The target is bleomycin resistance protein from an unclassified Curtobacterium.

Target sequence: MTETLEPSLVPELLVADLDQSLEFWCDLCGFGVAYSRPEERFAYIALGSAHLMLEQAGVGRNWITGPLERPLGRGINLQITVPDTAALAQVLGRAGVDLFMQPETRWYGVGADEAGVHQFLVQDPDGYLVRFQSSLGRRPTAG

Starting minibinder sequence: SEAARQAKRMDLVILKFKIHKKIVAHQYDAEKYPEGHPRWLANMKAIKVLEAQHQAVADQIAEVDQ

Co-folded model of the target and the binder:
Amino acid sequence: MTETLEPSLVPELLVADLDQSLEFWCDLCGFGVAYSRPEERFAYIALGSAHLMLEQAGVGRNWITGPLERPLGRGINLQITVPDTAALAQVLGRAGVDLFMQPETRWYGVGADEAGVHQFLVQDPDGYLVRFQSSLGRRPTAG
Amino acid sequence: SEAARQAKRMDLVILKFKIHKKIVAHQYDAEKYPEGHPRWLANMKAIKVLEAQHQAVADQIAEVDQ
Repeated sequence: MTETLEPSLVPELLVADLDQSLEFWCDLCGFGVAYSRPEERFAYIALGSAHLMLEQAGVGRNWITGPLERPLGRGINLQITVPDTAALAQVLGRAGVDLFMQPETRWYGVGADEAGVHQFLVQDPDGYLVRFQSSLGRRPTAG
Repeated sequence: SEAARQAKRMDLVILKFKIHKKIVAHQYDAEKYPEGHPRWLANMKAIKVLEAQHQAVADQIAEVDQ
């Protein structure tokens, strides 16, 4: 585990149905399972440098700070870089997943330049908000 | 071809996910009724059928991966 893990921060999402979460994150979104502990209903998943832990509520030790009310993860969103946001949005649409925000292209100021992204927002099965984005690179601000 | 295999695999994955969403919807609906209630039983029957379908699609995905 530690010898192959690069990120210092790895979110752990408490989920209602681990199998459904794995279908969403892995089957549809392209994450791979790095390892799992099925008897604990736990999986560690990754897509490039984006690493997540998924743990099913009510099976093992859950660290719960208050009542779990859907959508889960209120106030947080996870920004995850993927190679092709348009292709992913299409897959999710075919799967009947409504997007929280339709795909858009935005250019943001970064010093004297602009950084471009193609992005959309979606909720996973438990309501965790995810911003999938792909970089379009930088360009000088018009001038 | 590998492209055709991956396209077929994605179709199956999408179908499997949609079946699972129906299972979850039936589970939520069943929770509104006590065990043994006619509507609870109807939801359980639907879930049993959908679980078999979900497994059959999972098996097809595994076959594509081989």

All structures and binding outcomes here are predictions from evaluating computer-modelled interfaces, not measurements.

What happens when the binder's first helix changes from isoleucine 14 to methionine and lysine 18 to arginine?

Prediction: The variant ranks far worse than the starting parent sequence, and the binder shifts position. Residue 14 leaves target Arg94 and Ala95 for Gln20, Glu23, Phe24 and Leu28. Residue 18 trades its hydrogen bond to the target's Arg94 backbone for a salt bridge with Glu23. Binder Met10, Lys16 and Phe17 also lose contacts, so the new interactions apparently do not repay the displacement.

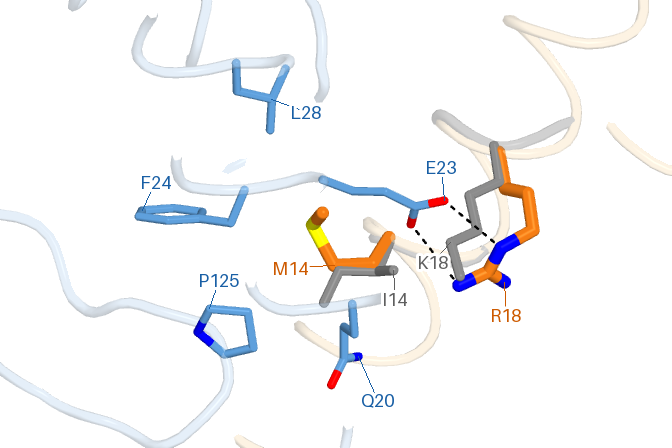
Isoleucine 14 to methionine and lysine 18 to arginine near target Glu23 and Phe24, with the old binder overlaid on the new pose (old side chains gray, new orange, target blue). Throughout, dashed lines are the polar contacts of just the one model drawn; a bond that most other predictions lack is treated as absent in the text.

How does the binder fare with valine 13 to leucine, histidine 20 to methionine and proline 38 to glycine?

Prediction: It ranks better and becomes the parent sequence. Leu13 rests against target Asp27, as valine does. Met20 gives up histidine's hydrogen bonds to target Asp17 and Glu23 but still lies along Asp19, Gln20 and Glu23. Position 38, in the second helix, stays out of the interface. Binder Phe17 gains a backbone hydrogen bond to target Glu23, and binder Val24 meets target Gln20, suggesting a closer fit that no single replacement can claim.

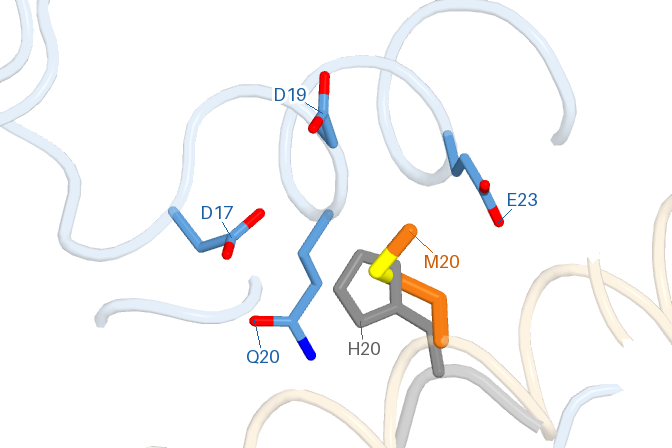
Histidine 20 to methionine beside target Asp17, Asp19, Gln20 and Glu23.

What follows from lysine 16 to alanine with methionine 20 to leucine?

Prediction: The variant ranks much lower, with no reliable binding arrangement. In the parent sequence, Lys16 forms salt bridges with target Glu23 and Asp27, which alanine cannot make. Branched leucine may also follow the neighbouring surface less easily than flexible methionine.

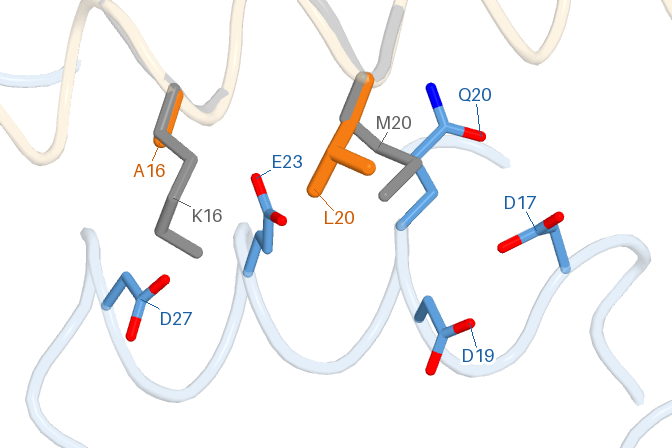
Lysine 16 to alanine and methionine 20 to leucine, overlaid on the earlier pose near target Gln20, Glu23 and Asp27.

What about aspartate 11 to alanine and lysine 21 to isoleucine?

Prediction: Predicted binding is far weaker, and the binder's placement becomes uncertain. The parent's Asp11 pairs with target Arg94, while its Lys21 hydrogen-bonds to the backbone of target Gly96. Neither nonpolar side chain can supply those interactions.

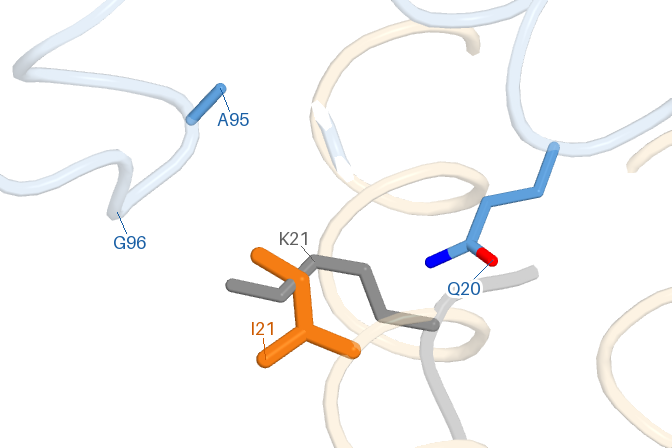
Lysine 21 to isoleucine near target Gln20, Ala95 and Gly96.

What is the effect of leucine 13 to phenylalanine, lysine 21 to phenylalanine and histidine 54 to tryptophan?

Prediction: The modelled interface deteriorates sharply, leaving no dependable pose. The parent uses these positions to touch target Asp27 and to hydrogen-bond with Gly96 and, from the second helix, Glu23. Bulky rings may suit these polar partners poorly.

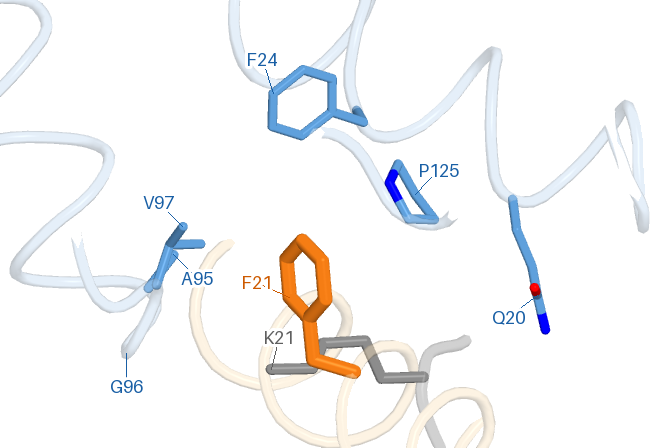
Lysine 21 to phenylalanine near target Phe24, Gly96 and Val97.

Where does a variant with lysine 21 to arginine and tyrosine 28 to methionine rank?

Prediction: It ranks higher, and both replacements enter the parent sequence. Arg21 keeps the hydrogen bond to target Gly96, a natural role for a long donor side chain facing a backbone carbonyl. Met28 lies against target Arg70, whereas tyrosine touches Ala16. Either change could account for the gain.

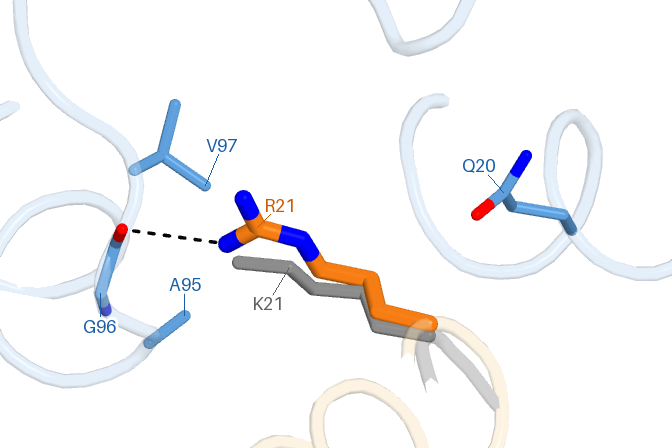
Lysine 21 to arginine near target Ala95, Gly96 and Val97.

How do leucine 13 to phenylalanine, lysine 16 to asparagine and arginine 21 to glutamine affect the binder?

Prediction: The variant ranks far worse and cannot be placed with confidence. Short, neutral asparagine forfeits the salt bridges to target Glu23 and Asp27. Glutamine may not reach target Gly96, and phenylalanine adds bulk beside target Asp27.

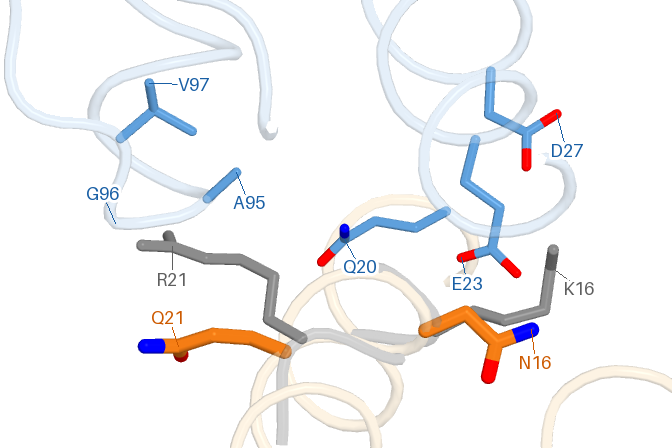
Lysine 16 to asparagine and arginine 21 to glutamine, overlaid on the earlier pose near target Glu23, Asp27 and Gly96.

What comes of aspartate 11 to alanine with phenylalanine 17 to methionine?

Prediction: The variant ranks much lower and adopts a different pose. Ala11 has no lasting partner in place of target Arg94. The parent's Phe17 sits among target Glu23, Phe24, Leu28, Ala95 and Val97, a largely hydrophobic patch. Met17 retains only Phe24 of these and meets target Asp124 and Pro125. Both the ring and the salt bridge may help position the helix.

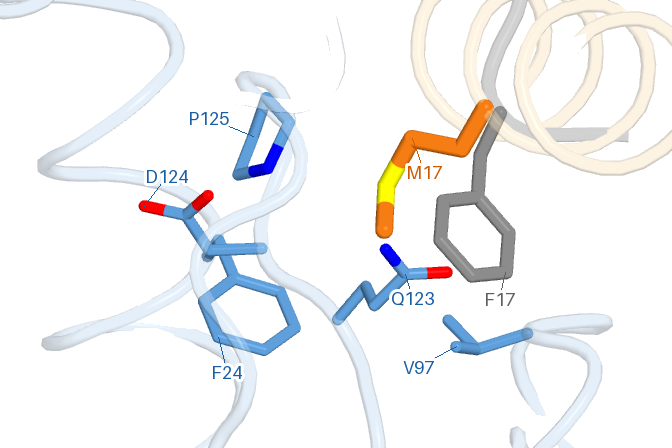
Phenylalanine 17 to methionine near target Phe24, Asp124 and Pro125, with the old binder overlaid on the new pose.

What happens with aspartate 11 to glutamate, arginine 21 to lysine and glutamine 27 to valine?

Prediction: The variant ranks worse. Glu11 only grazes target Arg94, losing the salt bridge, and Lys21 brushes target Gln20 and Gly96 without the hydrogen bond. Val27 loses glutamine's faint contact with target Asp17. Preserving charge does not guarantee geometry, though lysine makes the Gly96 bond in earlier designs and may not be the cause.

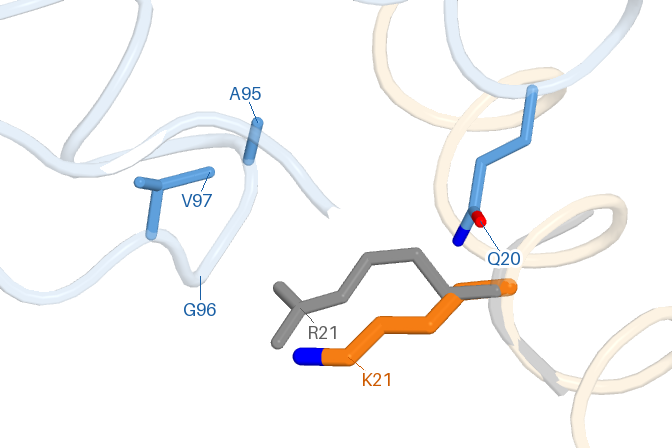
Arginine 21 to lysine near target Gln20 and Gly96.

How does the binder respond to phenylalanine 17 to threonine and lysine 18 to glycine?

Prediction: Predicted binding is much weaker, with no trustworthy pose. Threonine is probably too small to cover the target's hydrophobic patch. Glycine removes the side chain that touches target Ala95 and bonds to the Arg94 backbone, and may loosen the helix.

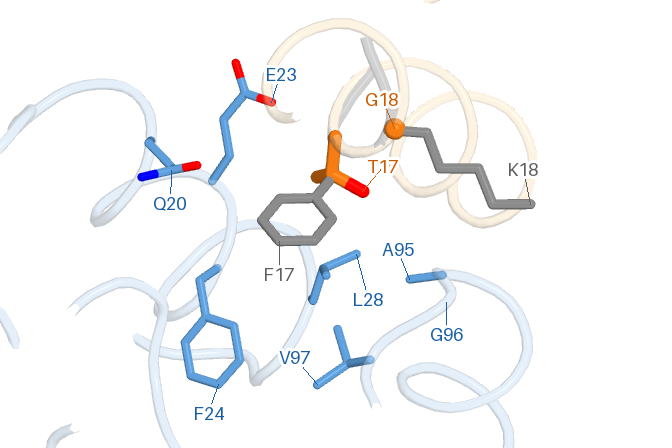
Phenylalanine 17 to threonine and lysine 18 to glycine, overlaid on the earlier pose near target Phe24, Leu28 and Ala95.

And phenylalanine 17 to lysine with lysine 18 to arginine?

Prediction: This variant ranks far lower, its placement unresolved. Lysine would bring a charge into the ring's place among target Phe24, Leu28 and Val97, which is likely costly. Arginine can still donate hydrogen bonds, but may not match lysine's fit at target Arg94.

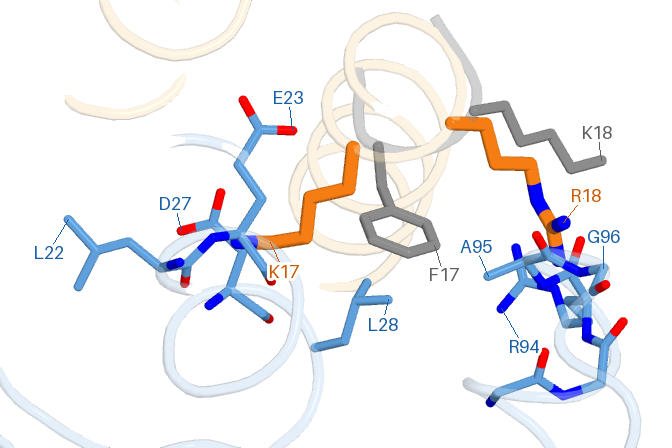
Phenylalanine 17 to lysine and lysine 18 to arginine, overlaid on the earlier pose near target Leu28, Arg94 and Ala95.

What do aspartate 11 to serine, isoleucine 14 to asparagine and lysine 18 to alanine do together?

Prediction: The modelled interface deteriorates severely, and no convincing arrangement emerges. All three parent residues engage target Arg94, with Ile14 also covering Val91 and Ala95. The replacements remove charge pairing, nonpolar surface and a hydrogen-bond donor along one target helix.

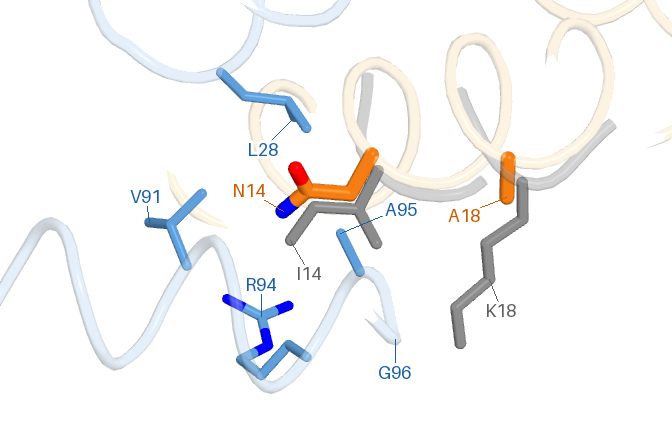
Isoleucine 14 to asparagine and lysine 18 to alanine, overlaid on the earlier pose near target Val91, Arg94 and Ala95.

What results from lysine 16 to histidine and phenylalanine 17 to isoleucine?

Prediction: The variant ranks far worse, without a credible pose. Histidine is shorter and mostly neutral, so probably pairs poorly with target Glu23 and Asp27. Isoleucine is hydrophobic but lacks the broad ring that spans target Phe24, Leu28 and Val97.

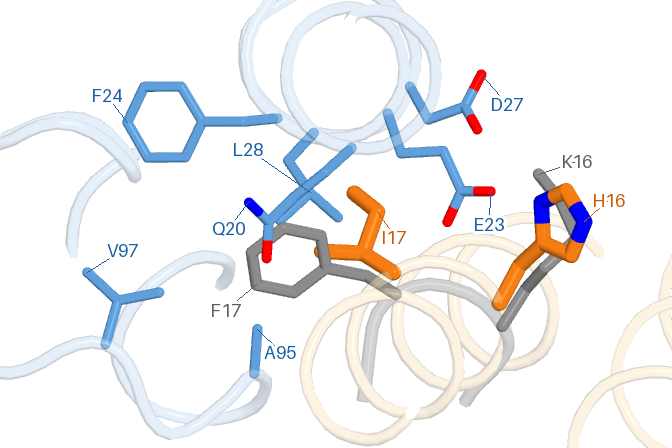
Lysine 16 to histidine and phenylalanine 17 to isoleucine, overlaid on the earlier pose near target Glu23, Phe24 and Asp27.

How do isoleucine 14 to glutamine and lysine 18 to phenylalanine compare with the parent sequence?

Prediction: They rank much lower, although many contacts survive. Gln14 still touches target Val91, Arg94 and Ala95, but with a more polar side chain. Phe18 keeps target Ala95 and loses the hydrogen bond to the Arg94 backbone, while binder Met20 leaves target Asp19. The chemistry of a contact seems to matter beyond mere proximity.

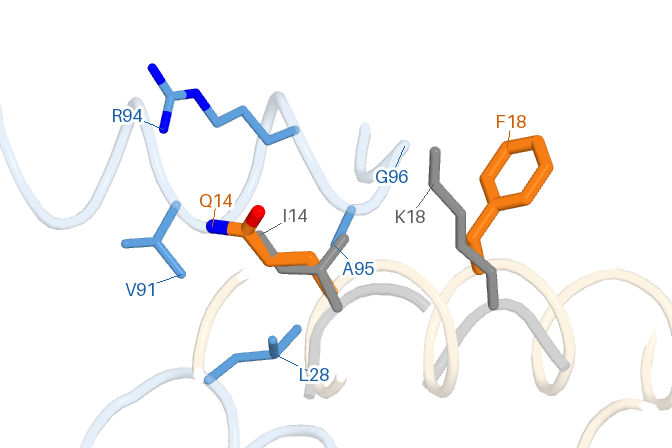
Isoleucine 14 to glutamine and lysine 18 to phenylalanine near target Val91, Arg94 and Ala95.

What about methionine 20 to alanine with histidine 54 to phenylalanine?

Prediction: Predicted binding is far weaker, and the pose is uncertain. Alanine offers little of methionine's surface against target Asp19, Gln20 and Glu23, and phenylalanine cannot reproduce histidine's hydrogen bond to target Glu23.

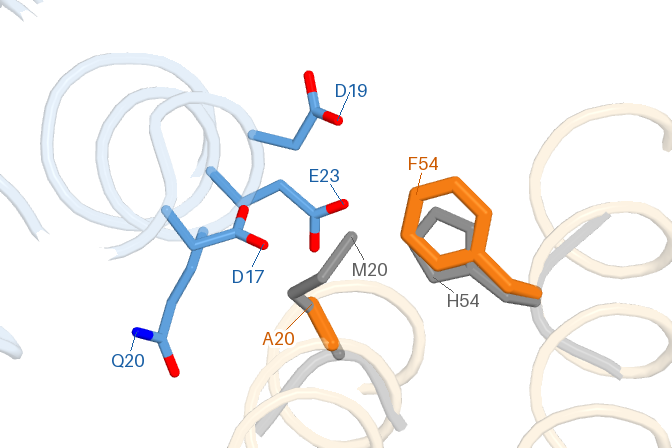
Methionine 20 to alanine and histidine 54 to phenylalanine, overlaid on the earlier pose near target Asp19, Gln20 and Glu23.

What is the outcome of methionine 20 to lysine and lysine 45 to alanine?

Prediction: The rank is essentially unchanged, and the parent sequence stays. Lys20 preserves methionine's contacts with target Asp19, Gln20 and Glu23 and adds a salt bridge to Asp17. Position 45, in the second helix, has no persistent target contact either way. The contacts do not explain why the added bridge brings no gain.

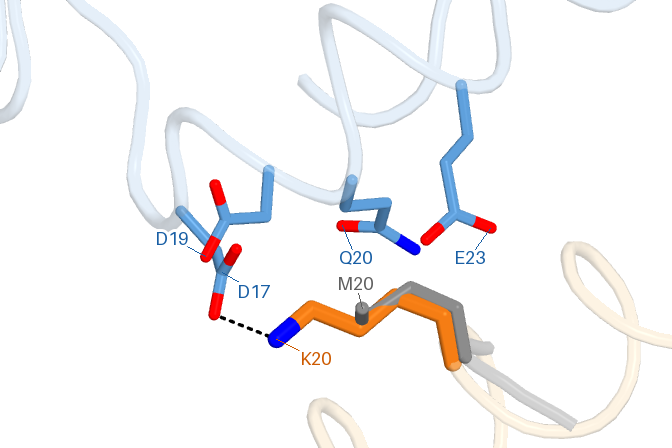
Methionine 20 to lysine beside target Asp17, Asp19, Gln20 and Glu23.

How does the binder fare with glutamine 27 to lysine and methionine 44 to glutamine?

Prediction: The modelled interface improves, making this the parent sequence. Where glutamine only skims target Asp17, Lys27 forms a salt bridge with that loop residue. This plausibly explains the gain, although position 44, which stays off the target, could contribute indirectly.

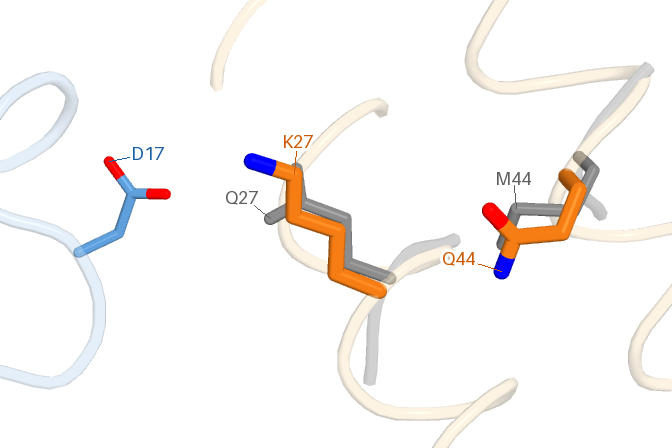
Glutamine 27 to lysine and methionine 44 to glutamine, shown with target Asp17.

What follows from lysine 18 to tyrosine, methionine 20 to asparagine and arginine 21 to histidine?

Prediction: The variant ranks far worse. Tyr18 loses target Arg94 and Ala95, Asn20 keeps Gln20 and Glu23 but loses Asp19, and His21 bonds to target Gln20 instead of Gly96. Binder Lys27 also loses its salt bridge, and binder Lys16 lies less closely against target Glu23, suggesting that the disruption spreads along the helix.

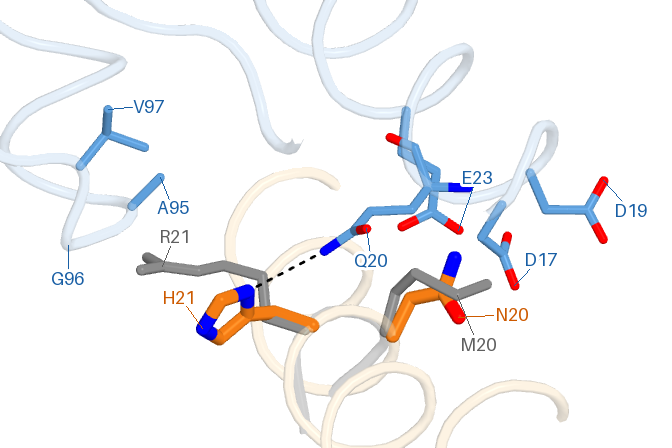
Methionine 20 to asparagine and arginine 21 to histidine near target Asp19, Gln20 and Gly96.

The best design overall carries Leu13, Met20, Arg21, Lys27, Met28, Gly38 and Gln44. It ranks far better than the start and has a confidently modelled interface.

Final sequence: SEAARQAKRMDLLILKFKIMRKIVAHKMDAEKYPEGHGRWLANQKAIKVLEAQHQAVADQIAEVDQ

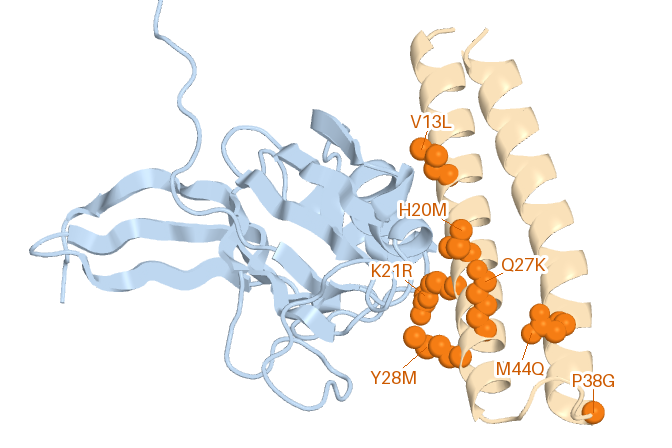
The final complex, with the target pale blue, the binder pale orange and side chains differing from the start as orange spheres.

What does this target want from a binder?

The predictions favor a helix with Phe17 on the target's Phe24, Leu28, Ala95 and Val97 patch, supported by nonpolar Met10, Leu13 and Ile14. Around this core, they favor matched charges: binder Asp11 with target Arg94, Lys16 with target Glu23 and Asp27, and Lys27 with target Asp17. Long donors, Lys18 and Arg21, reach the target backbone at Arg94 and Gly96, while binder His54 bonds to target Glu23. Binder position 20 accommodates a long, flexible methionine or lysine, and Val24 and Met28 extend the contact surface.

The predictions disfavor variants that lose the ring at binder position 17, put polar residues at 14, neutralize 11 or 16, or replace the polar side chains at 18, 21 or 54 with nonpolar ones. Because every variant combines replacements, these preferences are inferred from patterns rather than isolated effects.